# Fitting a minibinder to a GspL domain

How can a small helical protein cover a surface where greasy side chains lie among charges and exposed backbone? Burying hydrocarbon is generally favorable, but polar groups that lose their water need new partners. Our target is a GspL cytoplasmic actin-ATPase-like domain-containing protein from Pseudidiomarina.

Target sequence: MIDFTAPDTQAAPVILVRTWPNQDWLQRWLVPNTTLILSEQALLDVVAKPELVEQLPVTPYALHAELKLLDIEELPATIIQLGTARWVEMTLEASSYIVWDETSDV

Starting binder, 74 residues: SELKERAFRLRQESPEFQDKNKRIVRGMLNGFPAKYGDGASEKADIDFFKAVKRFWEEAMDYFMKQAAKDLANQ

Predicted complex (target, then binder):
Amino acid sequence: MIDFTAPDTQAAPVILVRTWPNQDWLQRWLVPNTTLILSEQALLDVVAKPELVEQLPVTPYALHAELKLLDIEELPATIIQLGTARWVEMTLEASSYIVWDETSDV
Amino acid sequence: SELKERAFRLRQESPEFQDKNKRIVRGMLNGFPAKYGDGASEKADIDFFKAVKRFWEEAMDYFMKQAAKDLANQ
């Protein structure tokens, strides 16, 4: 009997990006149902230039605690804010939790 | 290049990295409501964020430093 339980039945990854991702990166890294979280410089960039949200193929998330620490008062309404407990729950439910930025190469 | 990105992703997705660290983070989550109670909502949320963020950053930093050391020793 051939087992067809493929990896694509697994939960999708949660990826936190610390710098703004380009279109080629988004096409390579975002498998179906990937959760994308904007953090650090990526978050600051979208606050400064809200139209950047239009480049993203998914609805992005941001962390409420980080907004407070960065003193961000206005965030584009399309970005979903998460409390820390929910963020942690999502990372545990994901197939993997990945932190990425442009300097993430060896 | 695409090869570097794929290698980076494979290192982060390794079962050793994910399972070990998720176990610790699950413990942090399970303790959170009992430790901080009901009345410390925003401060507790921020403190929890700092703890979890620091944990993942230190775990990632250690992992990447080991990969860089391995490359330098080739």

All structures and binding effects here are computed predictions, and experiments might show something different. Each step alters only the binder, starting from the best design so far, and is compared with that design.

## 1. Positions 2, 8 and 49

What follows from E to Q at position 2, F to S at position 8 and F to I at position 49? E2 touches target R28, F8 meets target W100 and S104, and F49 sits among target L63, A65, E66, L69, T84 and W87.

Predicted affinity decreases. The binder shifts, Q2 and S8 lose the old partners, and I49 keeps only target L63, T84 and W87. Lost aromatic packing is a plausible cause, though no change is isolated.

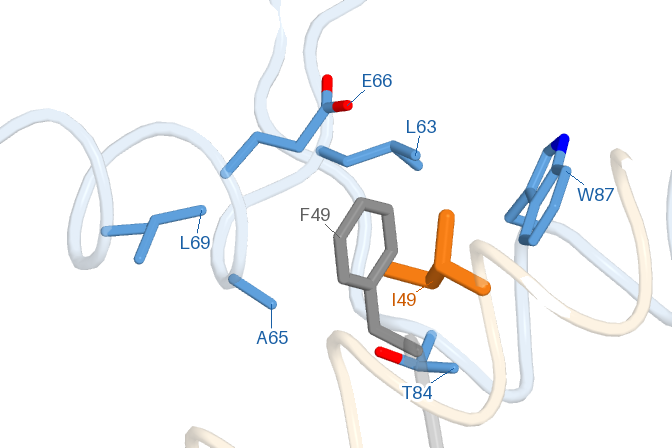
F to I at position 49, old side chain gray and new orange, with target residues including L63, T84 and W87 in blue. Each close-up shows one of several predicted models, with close polar atoms joined by dashes; the text counts only contacts that most of the models share.

## 2. Position 22

In helix 2, K22 lies against target L92 and hydrogen-bonds to the backbone of target A94. What does K to F at position 22 do?

It is expected to hurt. The ring still meets L92 but cannot make that bond, and binder Q18 loses its bond to target Y97. These polar links probably help position the helix.

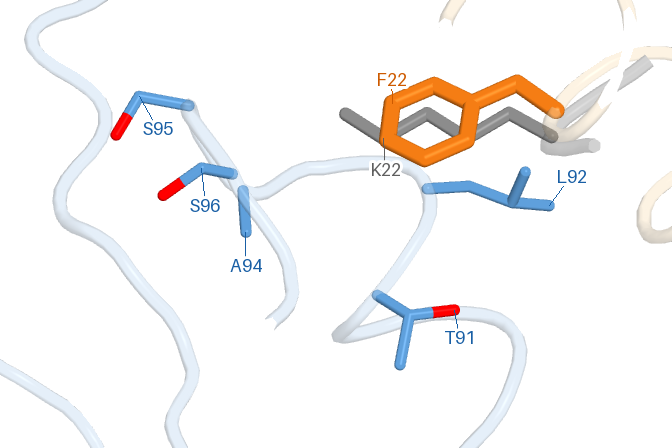
K to F at position 22, near target L92 and A94.

## 3. Positions 5, 12 and 48

How about E to D at position 5, Q to I at position 12 and F to S at position 48? E5 pairs with target R28, Q12 bonds to the backbone of target V99, and F48 covers target T84 and V88.

The set is predicted to be deleterious. D5 keeps the salt bridge in a shifted pose, but I12 loses the backbone bond and S48 misses V88. Either loss could contribute.

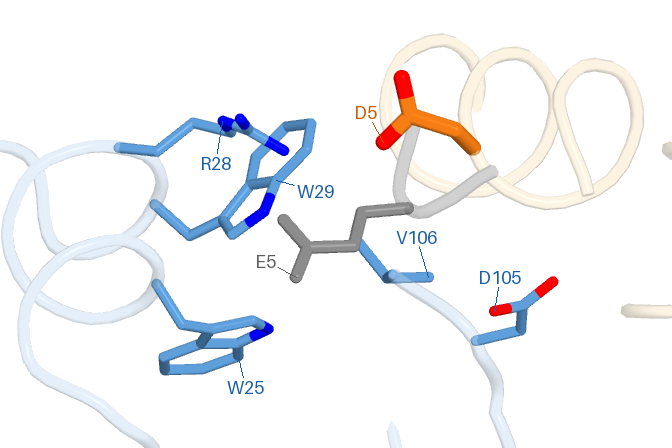
E to D at position 5, near target R28 and W29.

## 4. Positions 2, 9 and 50

E2 touches target R28, R9 target W29 and I98, and K50 target L69. What if we change E to L at position 2, R to G at position 9 and K to A at position 50?

Predicted affinity is about the same. Those contacts fade, while binder E5 picks up target W100. The old side chains may be dispensable, or the effects may cancel.

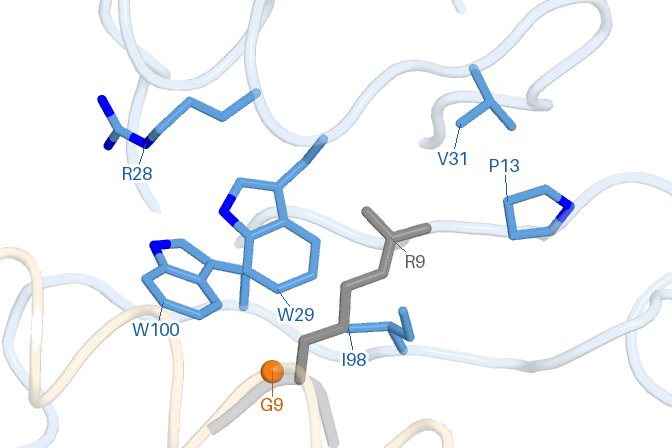
R to G at position 9, near target W29 and I98.

## 5. Positions 12, 26 and 42

What do you expect from Q to V at position 12, R to Y at position 26 and E to Y at position 42? Q12 contacts target I98 and V99, R26 rests on target L92, and E42 pairs with target K68.

Together they are expected to hurt. The binder moves, V12 lacks the backbone bond, Y26 only grazes L92, and Y42 has no lasting partner. Losing the salt bridge and some packing may explain it.

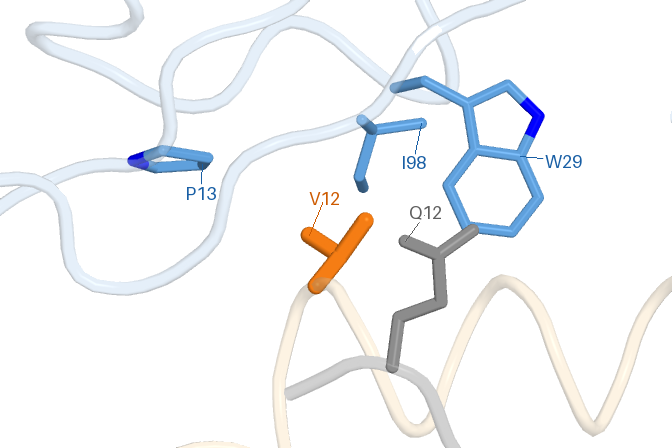
Q to V at position 12, near target W29 and I98, with the old binder overlaid on the new pose.

## 6. Positions 8, 33 and 53

F8 touches target W100 and S104, P33 has no regular partner, and K53 pairs with target E40. Where do F to L at position 8, P to R at position 33 and K to H at position 53 lead?

Predicted affinity increases, and all three carry forward. L8 keeps W100, R33 forms a salt bridge with target E89, and H53 only brushes E40. The new charge pair may contribute, as may removing proline from a helix.

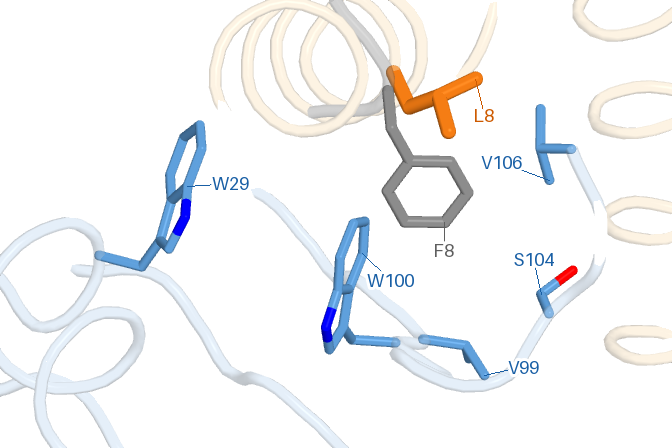
F to L at position 8, near target W100 and S104.

## 7. Positions 18, 48 and 71

What about Q to K at position 18, F to Y at position 48 and L to F at position 71? Q18 bonds to the backbone of target Y97, F48 covers target T84 and V88, and L71 makes no consistent contact.

Predicted affinity decreases sharply. The binder cannot be placed reliably, so contacts cannot tell us why.

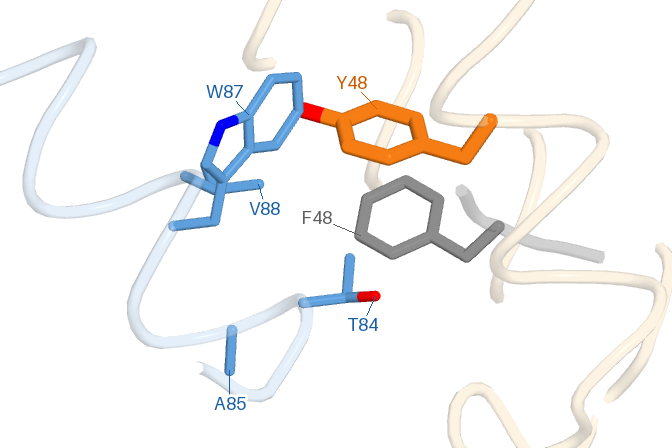
F to Y at position 48, near target T84 and V88.

## 8. Position 48

Consider that ring over target T84 and V88 alone. How does F to W at position 48 fare?

It is predicted to be deleterious. W48 adds target A85, but binder V25 loses target V88 and binder F32 loses A85. The larger ring may crowd helix 2.

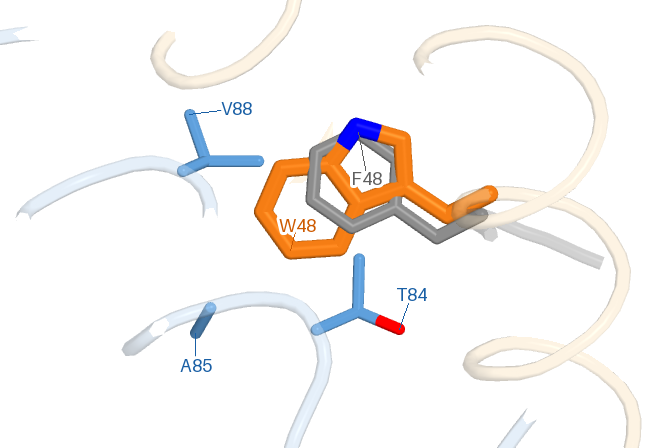
F to W at position 48, with target T84, A85 and V88.

## 9. Positions 5, 13 and 57

E5 pairs with target R28, E13 touches target I98, and E57 pairs with target R18 near target E40. What comes of E to R at position 5, E to K at position 13 and E to Q at position 57?

The combination is predicted to be neutral and is not kept. R5 pairs with target D105 instead, K13 still touches I98, and Q57 hydrogen-bonds to R18. One set of polar contacts seems to replace another.

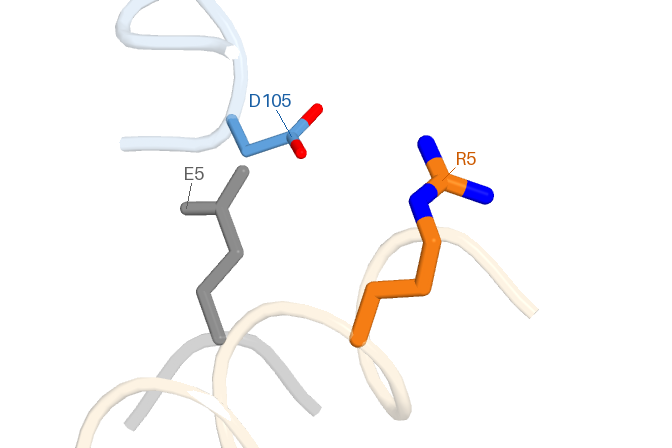
E to R at position 5, beside target D105, with the old binder overlaid on the new pose.

## 10. Positions 50, 53 and 62

What happens with K to L at position 50, H to D at position 53 and Y to A at position 62? K50 meets target L69, H53 skims target E40 and W87, and Y62 has no regular target partner.

This step is expected to help, and all three changes stay. L50 lies against L69, D53 makes only glancing contacts, binder M60 reaches target Y97, and binder E42 regains a salt bridge with target K68. Leucine may suit the nonpolar L69 better, though its share is unknown.

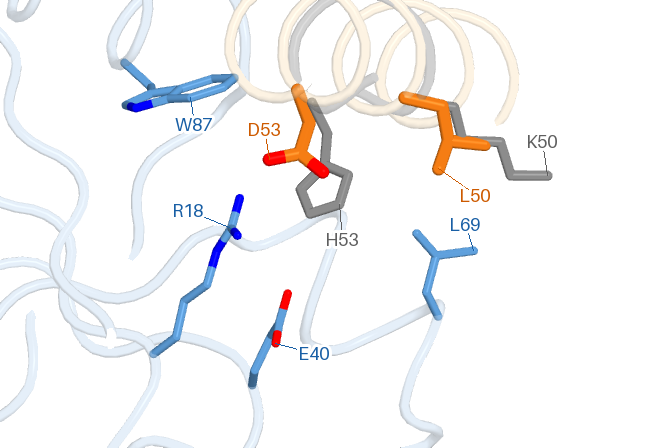
H to D at position 53 and K to L at position 50, with target R18, E40, L69 and W87.

## 11. Positions 9, 32 and 33

R9 bonds to the backbone of target W29, F32 grazes target A85, and R33 pairs with target E89. How will R to E at position 9, F to V at position 32 and R to A at position 33 turn out?

They are predicted to be strongly deleterious, and no dependable pose emerges. Alanine cannot keep the salt bridge, but earlier designs dock without it, so the other changes probably contribute.

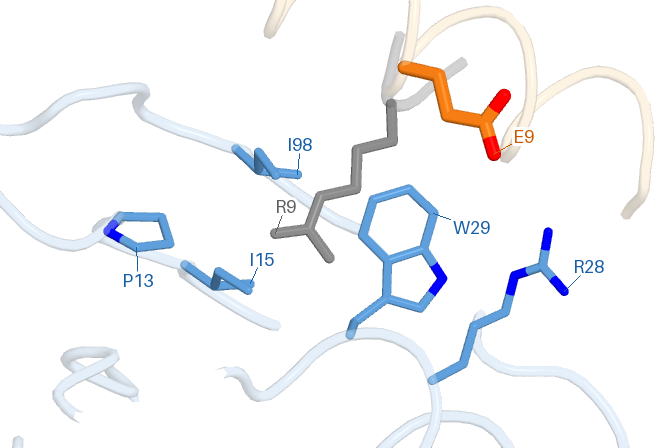
R to E at position 9, near target R28, W29 and I98.

## 12. Position 5

E5 forms a salt bridge with target R28. What is the effect of E to V at position 5?

Predicted affinity holds roughly steady, and E5 stays. V5 leans on target W100 instead, suggesting that the bridge is replaceable.

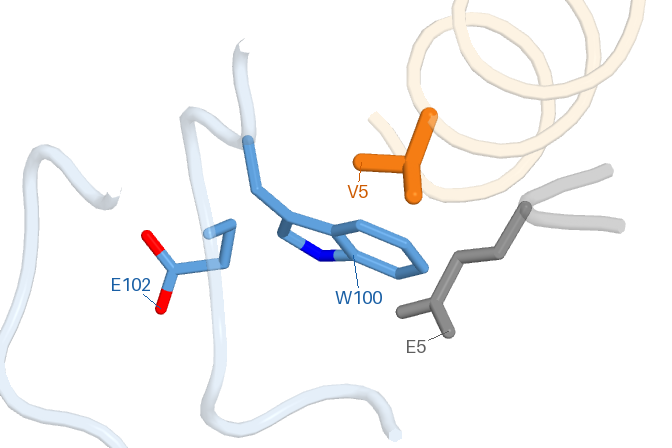
E to V at position 5, near target W100 and E102, with the old binder overlaid on the new pose.

## 13. Position 6

And R to I at position 6, where arginine rests against target W29?

This is predicted to be neutral and is set aside. I6 scarcely reaches W29, so that contact probably contributes little.

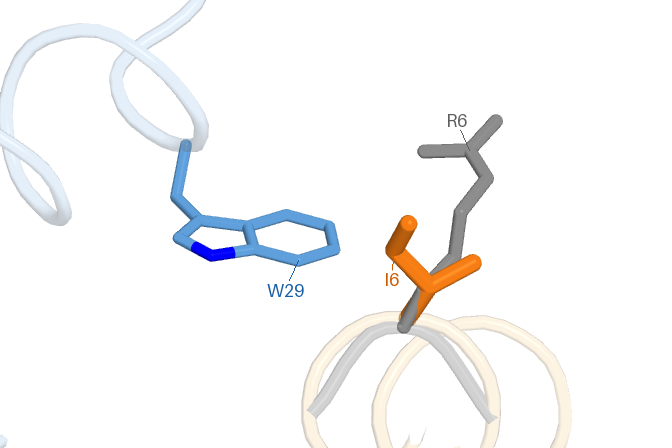
R to I at position 6, beside target W29.

## 14. Positions 29, 56 and 68

L29 covers target A85 and V88, W56 meets target Y97, and A68 has no persistent contact. What follows from L to N at position 29, W to D at position 56 and A to F at position 68?

The set is expected to hurt greatly. N29 keeps only V88, neither D56 nor F68 engages the target, and binder Q18 and M60 also lose Y97. Making two hydrophobic contact residues polar is the likely cost.

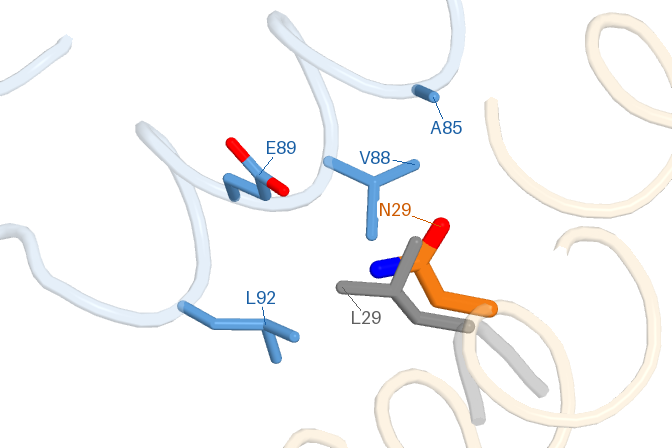
L to N at position 29, near target A85 and V88.

## 15. Position 12

Q12 touches target I98 and bonds to the backbone of target V99. What would Q to F at position 12 do?

Predicted affinity hardly moves, and Q12 stays. F12 keeps I98 without the bond. Perhaps the ring compensates, or perhaps steps 3 and 5 suffer mainly from their other changes.

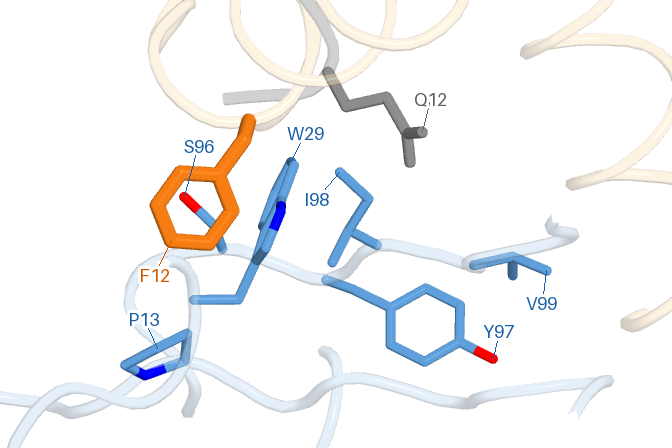
Q to F at position 12, near target I98 and V99.

## 16. Position 57

In the best design so far, E57 has no lasting target contact. What do you make of E to I at position 57?

It is predicted to be beneficial and is kept. I57 only brushes target R18, while distant binder K4 gains target W100 and backbone bonds to target D101 and E102. Local contacts do not explain the gain, though removing a negative charge near binder D53 and target E40 might ease repulsion.

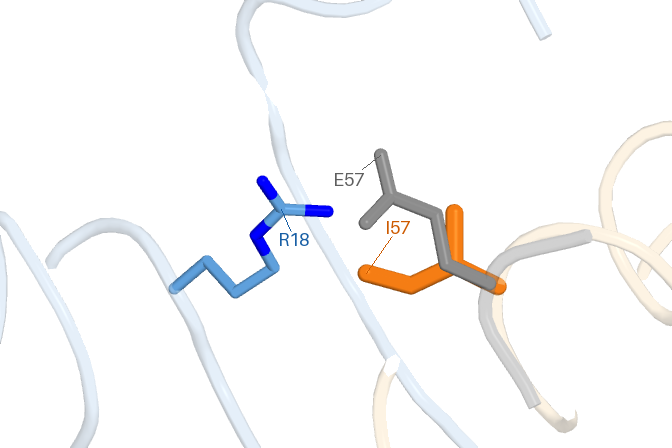
E to I at position 57, beside target R18.

## What does this target want?

The best design overall combines steps 6, 10 and 16, and its predicted affinity is far above that of the start.

Final sequence: SELKERALRLRQESPEFQDKNKRIVRGMLNGFRAKYGDGASEKADIDFFLAVDRFWIEAMDAFMKQAAKDLANQ

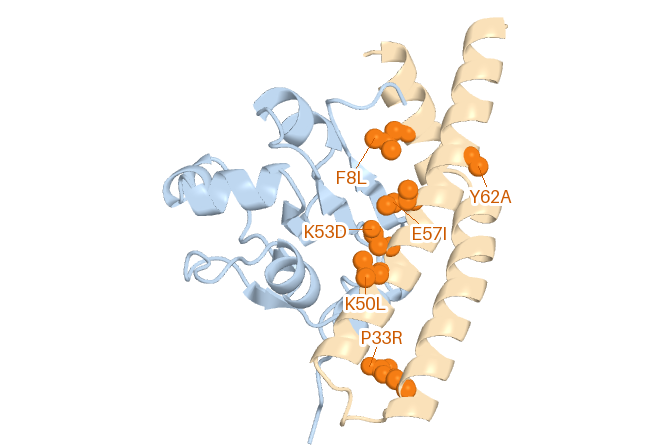
The final complex, target pale blue and binder pale orange, with side chains that differ from the start as orange spheres.

The predictions favor a hydrophobic center. In helix 3, F49 fills the patch around target L63 and W87, F48 and V52 cover target V88, I46 and L50 meet target L69, and W56 and M60 meet target Y97. Helix 2 sets L29 on target A85 and V88, and helix 1 sets L8 on target W100.

Around that center, they favor matched polar partners: Q18 and K22 for the target's backbone, D45 for target T84, R33 for target E89, and E42 for target K68. Most of these roles rest on modelled contacts or grouped changes. Single changes support lysine over phenylalanine at 22, phenylalanine over tryptophan at 48, and isoleucine over glutamate at 57, while positions 5, 6 and 12 allow some variety.

The predictions argue against shrinking the binder's central aromatics, enlarging position 48, making positions 29 and 56 polar together, or stripping several charged contacts without offering new partners.